# Designing a minibinder against a bacterial thioesterase

The target is a bacterial thioesterase.

Target sequence: MTDQELEFNDDVFVFETVMRVRNTEIDVGQHLTLESLITLLAEARARFLYSKGIKEINSDYQGLIISDLQLKVVSRVRAREELLFELGVEQISDKSGDMAIKVTRMYDGSLVAKARKRFIQYDYRSNKAISFHNDIKEALEQKPF

Starting binder sequence: MERSSEVQRLFELILEAARRAPDFSLRLRFDLPDLDPDESLEAFGPKPTYVEFRGSNGEEEVR

Structure prediction before any mutation:
């Protein structure tokens, strides 16, 4: 049962962004496609990392990449709906972290989807996963006052 | 890196199943020891090592 695995404490979410579903992101049945939803989730993650000063690939050719995705979609979405993406880090260890994402409709707050992306720090020069640098861990563990 | 025809077909089946299910869950896992920068989950590039798709109950697709 994946619903229990995608249960998030509300205080985990520290970042929000809004994206409107475009006509190019729906299928002939007029609903947001899975591939477009995955692209929107990637954009939300990119915005979150940018807000923390984290580059997708740094000058040493190291980046944060996804090793695992859990996704639950509970309702269909049409073009021109505005979606709220809430993001935060559930946990981060030396080797991996879990990013929580919750997607709701702006107009009524109804749930669209929940996701967990497991991420690792990857060194593209050596083609190996590496331990997180401390500054990455500190940026992602940062809490409000 | 070129996506194999088997991987492309797997993702096509997942996307088609998602079109038909009014709600669903999906789990993907990747073994990532040899990625290049153009391979990411967001691009459907790397070969998954685990795939699980579960639709709600086999009900007809809502349109």

All structures and binding effects described here are predicted by computation, and none has been measured in a laboratory.

## The binder's long loop and outlying positions

Mutant 1 carries R20N and P37I, and its predicted binding is about the same as that of the starting design, which serves as the reference. Binder position 20, in the helix, only grazes target R76 with either side chain. In the long loop, I37 rests on target I66 and D68, whereas proline lay against target Y124. The binder shifts, and the contacts it gains may offset those it loses.

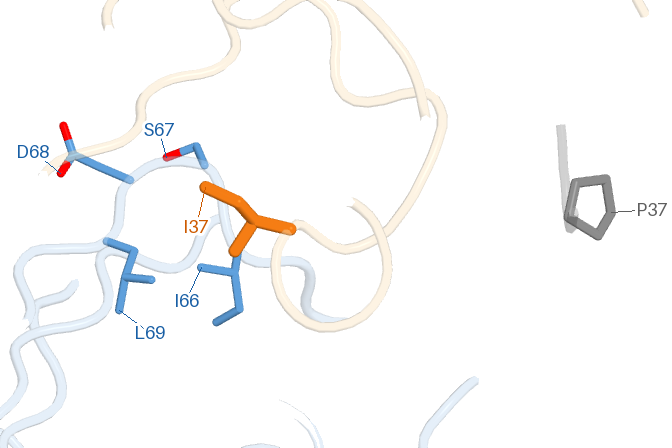
P37I near target I66, S67, D68 and L69, with the old binder overlaid on the new pose, the old side chain gray, the new one orange and target residues blue. The close-ups each come from a single predicted structure, whose polar contacts are dashed; the text counts only contacts that most of the models share.

Mutant 2, F44Y with R63Y, leaves predicted binding essentially unchanged. Binder F44 touched target I38, but the more polar tyrosine finds no lasting partner, and position 63 has none before or after. The contact with target I38 therefore seems dispensable.

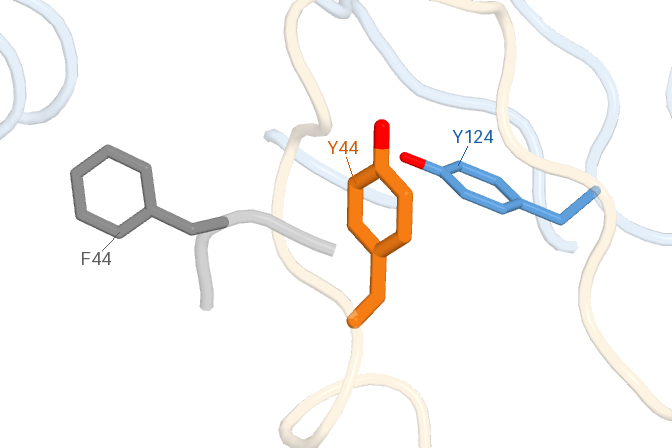
F44Y and target Y124, with the old binder overlaid on the new pose.

Mutant 3 combines R20I and R63E and is expected to be a weaker binder. Binder I20 gains a backbone hydrogen bond to target R76, and E63 stays out of the interface, but binder E42 loses its salt bridge to target K117. Both mutations make the binder more negative, which may contribute.

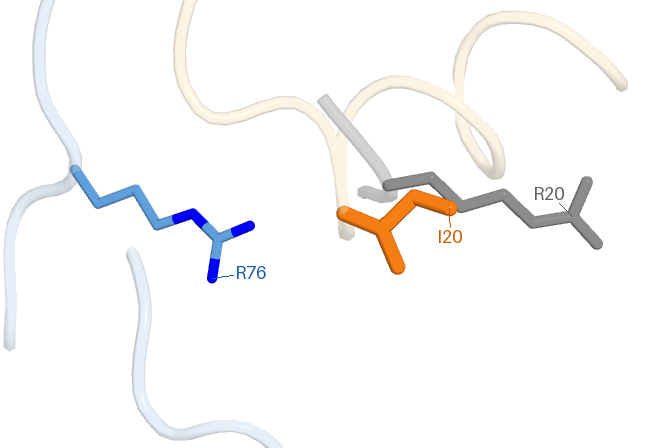
R20I beside target R76.

Mutant 4, P37D with V62E, ranks worse than the reference. Aspartate gives up the proline's contact with target Y124, while position 62 has no stable partner in either form. The pose moves, and binder L32 loses its backbone hydrogen bond to target Y122. A loosened loop or the added negative charge could be responsible.

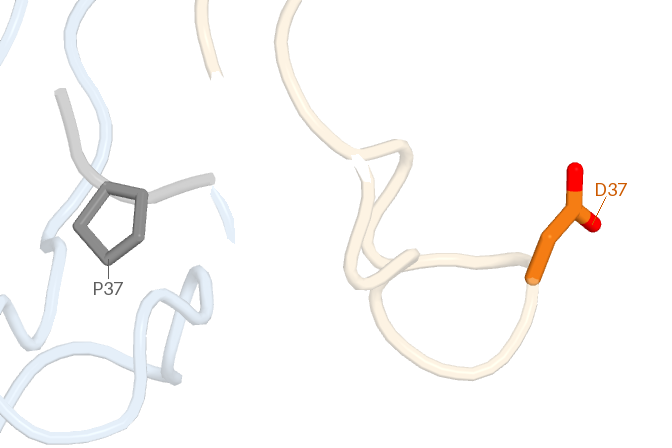
P37D, with the old binder overlaid on the new pose and no target residue near enough to show.

In mutant 5, F30Y and L35N have little effect on predicted binding. Binder position 30 keeps its main-chain hydrogen bond with target S67, a bond that does not use the side chain. As the pose shifts, N35 loses the leucine's contact with target Y122, apparently at little cost.

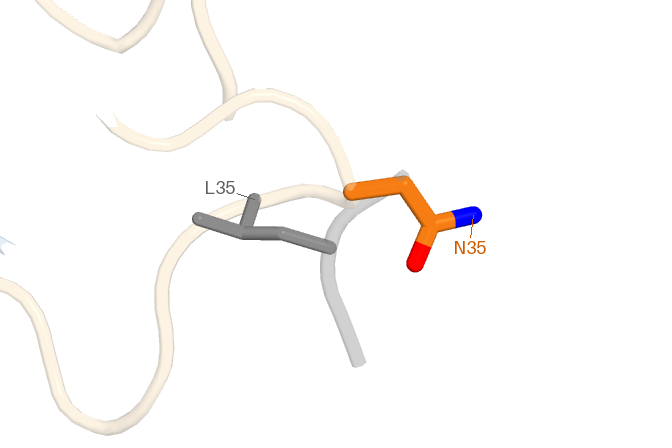
L35N, with the old binder superimposed on the new pose and no target residue in range.

Mutant 6 pairs L35N with L41A and ranks about level with the reference. Here N35 leaves target Y122 for target N127, where it makes a backbone hydrogen bond. The short alanine loses the contact that L41 made with target I66, but binder F30 picks up that residue, perhaps compensating.

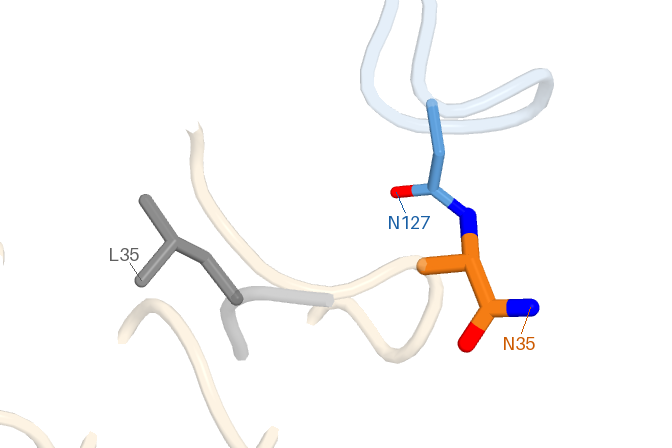
L35N and target N127, with the old binder overlaid on the new pose.

## The paired strands and their surroundings

Mutant 7 introduces F24Y and S25T, which together are predicted to improve binding. Binder Y24, like phenylalanine, lies against target L34 and V73 and shares a main-chain hydrogen bond with the latter. T25, like serine, touches target K72. These unchanged contacts do not explain the gain. The β-branched threonine favors strand conformations and may steady the pairing, but neither mutation is tested alone. Both are carried forward in the new reference.

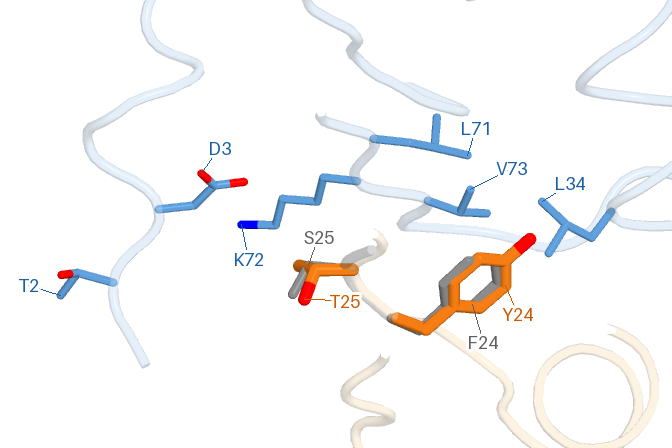
F24Y and S25T with target residues including L34, L71, K72 and V73.

Mutant 8, A18W with Y24M, is expected to be a far weaker binder. In the reference, binder A18 and Y24 both meet target L34. The mutant cannot be placed reliably, so its contacts are unknown. Tryptophan may be too large for the alanine's space, and flexible methionine may be a poor substitute for a flat ring.

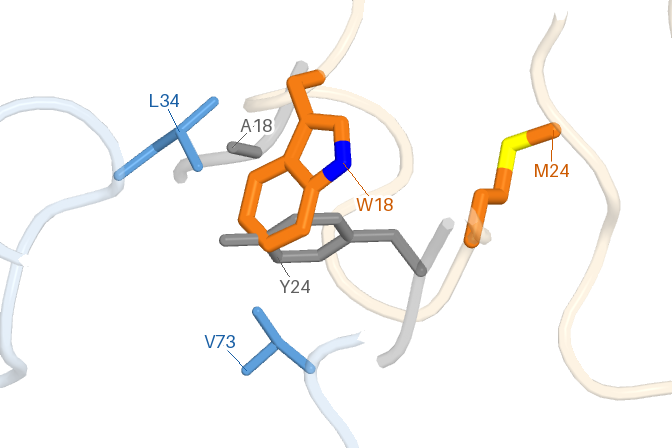
Y24M and A18W with target L34 and V73.

With R27T and L35N, mutant 9 shows no clear change in predicted binding. Binder R27 lay along target D68 and Q70, forming a salt bridge with the aspartate, while threonine only brushes target L69 and Q70. Position 35 goes from glancing contacts to resting on target N127. This salt bridge appears optional.

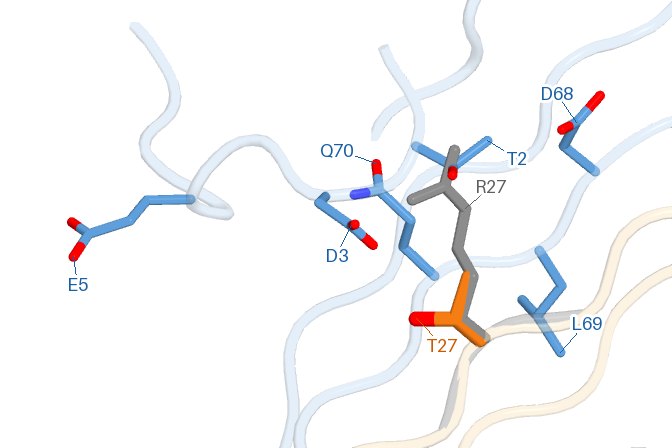
R27T with target residues including D68, L69 and Q70.

Mutant 10 carries E42M and R54K and ranks alongside the reference. Methionine loses the glutamate's contact with target A42, and binder position 54 has no settled partner as either basic residue. Binder R27 also loses its bridge to target D68, again without an evident penalty.

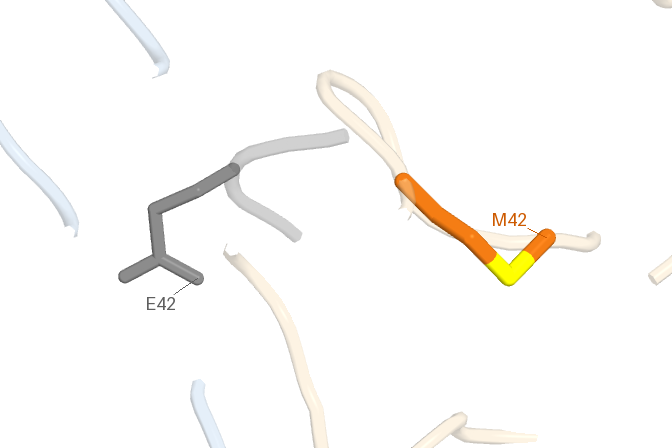
E42M, with the old binder overlaid on the new pose and no target residue close enough to draw.

For mutant 11, D23A with L28D, predicted binding is greatly reduced. Binder D23 touched target V74, while L28 both lay against target L69 and hydrogen-bonded to its main chain. No dependable complex emerges for the mutant. Aspartate is costly to bury and forms strands poorly, making L28D a plausible cause, although D23A may share the blame.

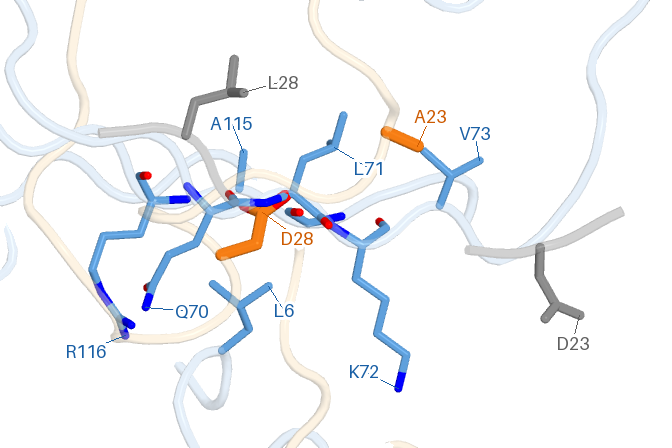
L28D and D23A overlaid on the reference pose, with target residues including Q70, L71, K72 and V73.

Mutant 12, P22I with P33L, ranks far worse. The prolines made only faint contacts, P22 with target V74, S75 and R76 and P33 with target Y122, yet the mutant has no convincing bound position. Lost contacts hardly explain this. The prolines flank the binder's pairing strand, so one or both may help shape its approach to the target.

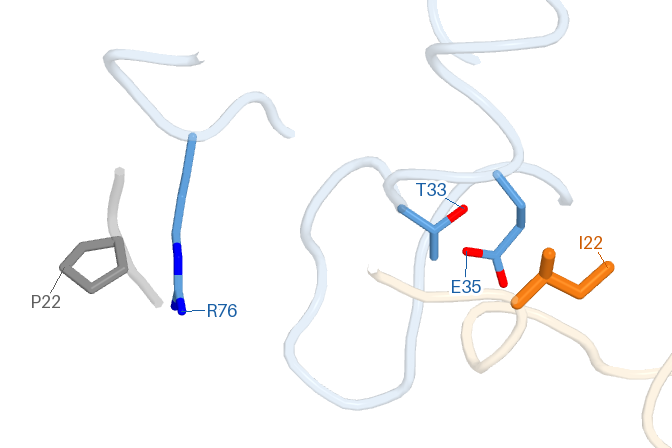
P22I overlaid on the reference pose, with target T33, E35 and R76.

Mutant 13 combines L15K and L26S, which are predicted to impair binding severely. Binder L15 rested on target L34 and E35. L26 met target L34 and L71 and paired with the main chain of the latter. The mutant's placement is uncertain, but replacing two leucines with charged and small polar residues probably breaks up the hydrophobic cluster around target L34.

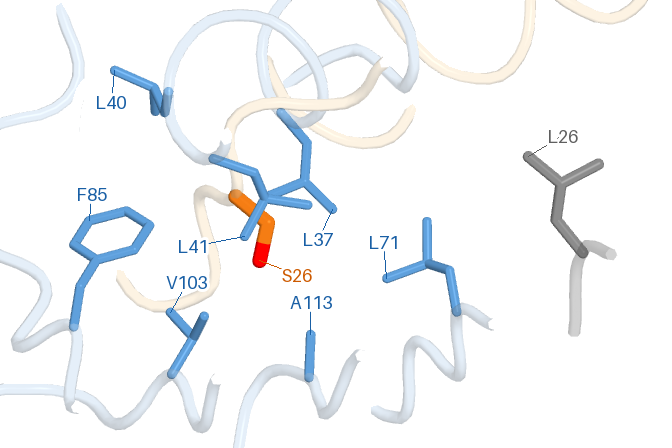
L26S overlaid on the reference pose, with target residues including L37, L40, L41 and L71.

## The ends of the pairing strand and the helix

Mutant 14, L32Y with E61T, is expected to be a stronger binder. Binder L32 touched target S67 and I120. In a shifted pose, tyrosine keeps both and also reaches target I65 and Y122, while binder F30 settles against target S67. Position 61 has no persistent contact in either form. The broad ring plausibly covers this largely hydrophobic patch better, though a contribution from E61T cannot be excluded. This mutant becomes the reference.

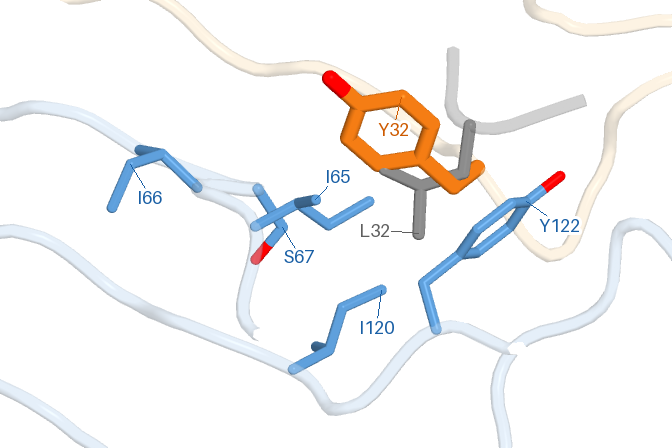
L32Y among target I65, I66, S67, I120 and Y122.

Mutant 15 carries P22D and R29V, and predicted binding is effectively unchanged. Like proline, D22 only skims target V74, S75 and R76. Valine gives up the arginine's salt bridge to target D68, while binder A21 gains a backbone hydrogen bond to target R76. That bond, or valine's preference for strands, may balance the loss.

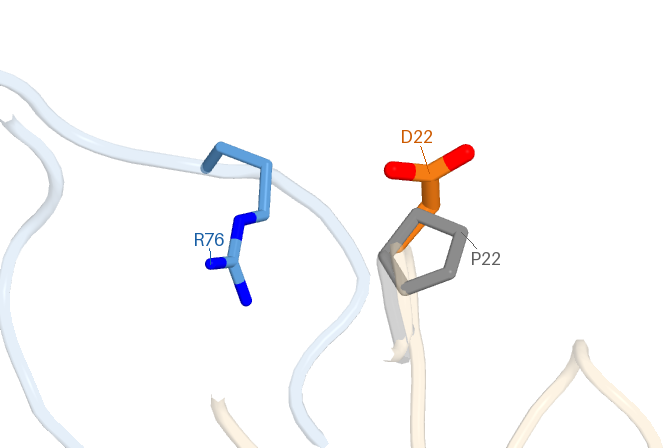
P22D beside target R76.

Mutant 16 pairs P22D with R63D, and predicted binding is reduced. D22 now forms a salt bridge with target R76, and position 63 remains without a partner, so the contacts do not account for the decline. Because P22D is tolerated in mutant 15, suspicion falls on R63D. Both mutants with an acid at position 63 rank worse, whereas the one with tyrosine does not, although each carries a second mutation.

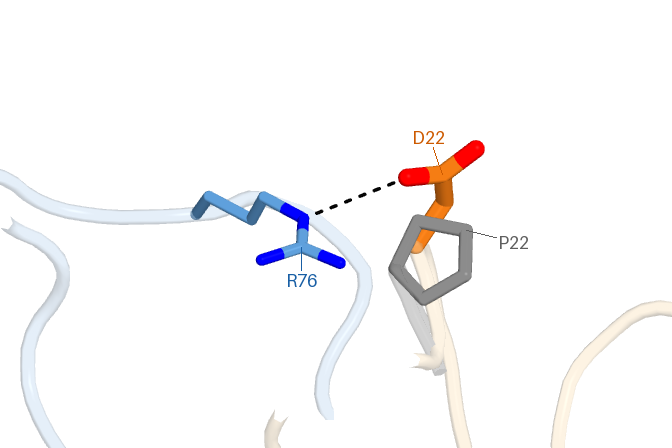
P22D shown with target R76.

In mutant 17, D23N and L35M leave predicted binding about where it was. The similarly sized asparagine keeps the aspartate's contact with target V74, suggesting that charge is unnecessary there. M35 loses the leucine's faint touch on target Y122, and binder Y32 also parts from that residue.

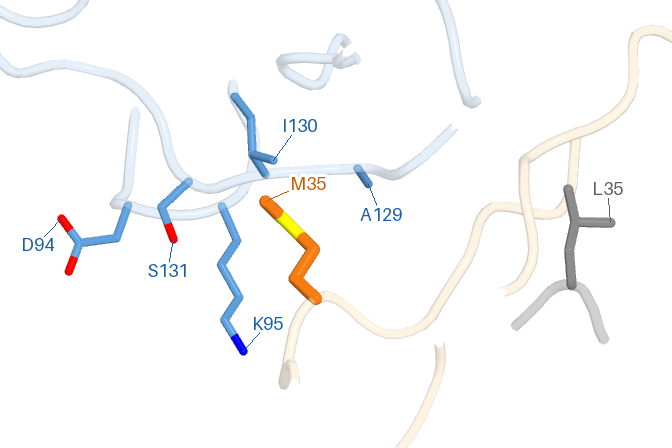
L35M with target residues including A129, I130 and S131, and the old binder overlaid on the new pose.

Mutant 18, L15F with R19N, ranks about the same as the reference. Phenylalanine preserves the leucine's hydrophobic character and its contacts with target L34 and E35. N19 retains the contact with target D27 and the backbone hydrogen bond to target R76, but lacks the arginine's salt bridge to target E35.

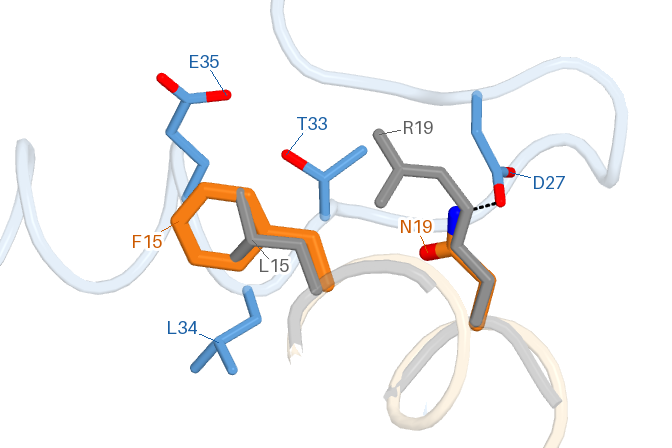
R19N and L15F with target D27, T33, L34 and E35.

Mutant 19 introduces P22T and F30S and is expected to be a weaker binder. Position 22 stays in marginal contact with target V74, S75 and R76. S30 keeps the main-chain bond with target S67 but no longer presses against it, and as the pose shifts, binder Y32 loses target I65. Since tyrosine is tolerated at position 30, the loss of a large side chain is a reasonable explanation, though P22T may contribute.

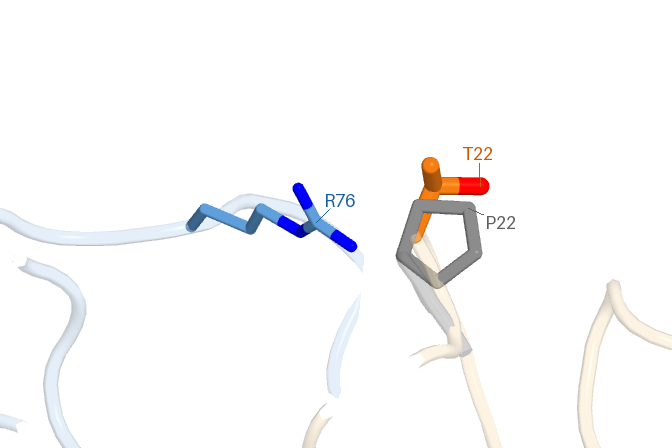
P22T beside target R76.

## The whole interface

The best design is mutant 14, which carries F24Y, S25T, L32Y and E61T. It ranks far better than the starting design, and its interface is predicted with confidence.

Final binder sequence: MERSSEVQRLFELILEAARRAPDYTLRLRFDYPDLDPDESLEAFGPKPTYVEFRGSNGEETVR

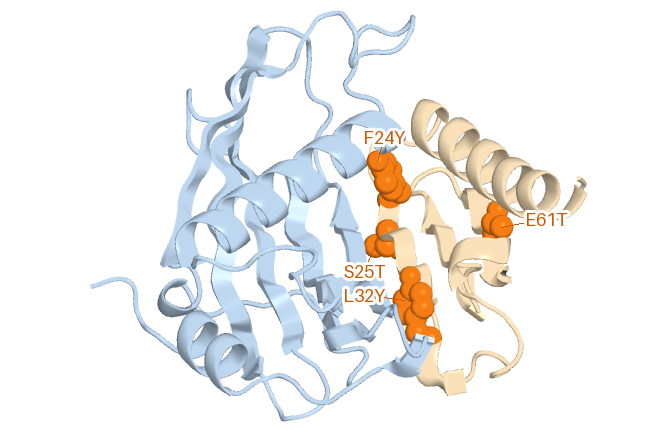
The final complex, with the target pale blue, the binder pale orange and side chains that differ from the start as orange spheres.

The predictions favor a binder strand whose positions 24, 26, 28 and 30 form main-chain hydrogen bonds with target V73, L71, L69 and S67, respectively. The preferred side chains are tyrosine at 24 together with threonine at 25, leucines at 26 and 28, and an aromatic ring at 30.

Hydrophobic contacts appear to anchor both ends of this strand. At one end, leucine or phenylalanine at binder position 15 and a small alanine at 18 join Y24 and L26 around target L34. At the other, binder Y32 covers target I65, S67, I120 and Y122. Individual salt bridges from binder positions 19, 27 and 29 seem to matter less, as do most tested contacts farther along the long loop.

Because the mutations come in pairs, the cautions are inferences. The predictions disfavor charged or small polar residues at the hydrophobic positions, bulk at 18 combined with loss of the ring at 24, replacing both prolines that flank the strand, and adding acidic residues at the binder's C-terminus.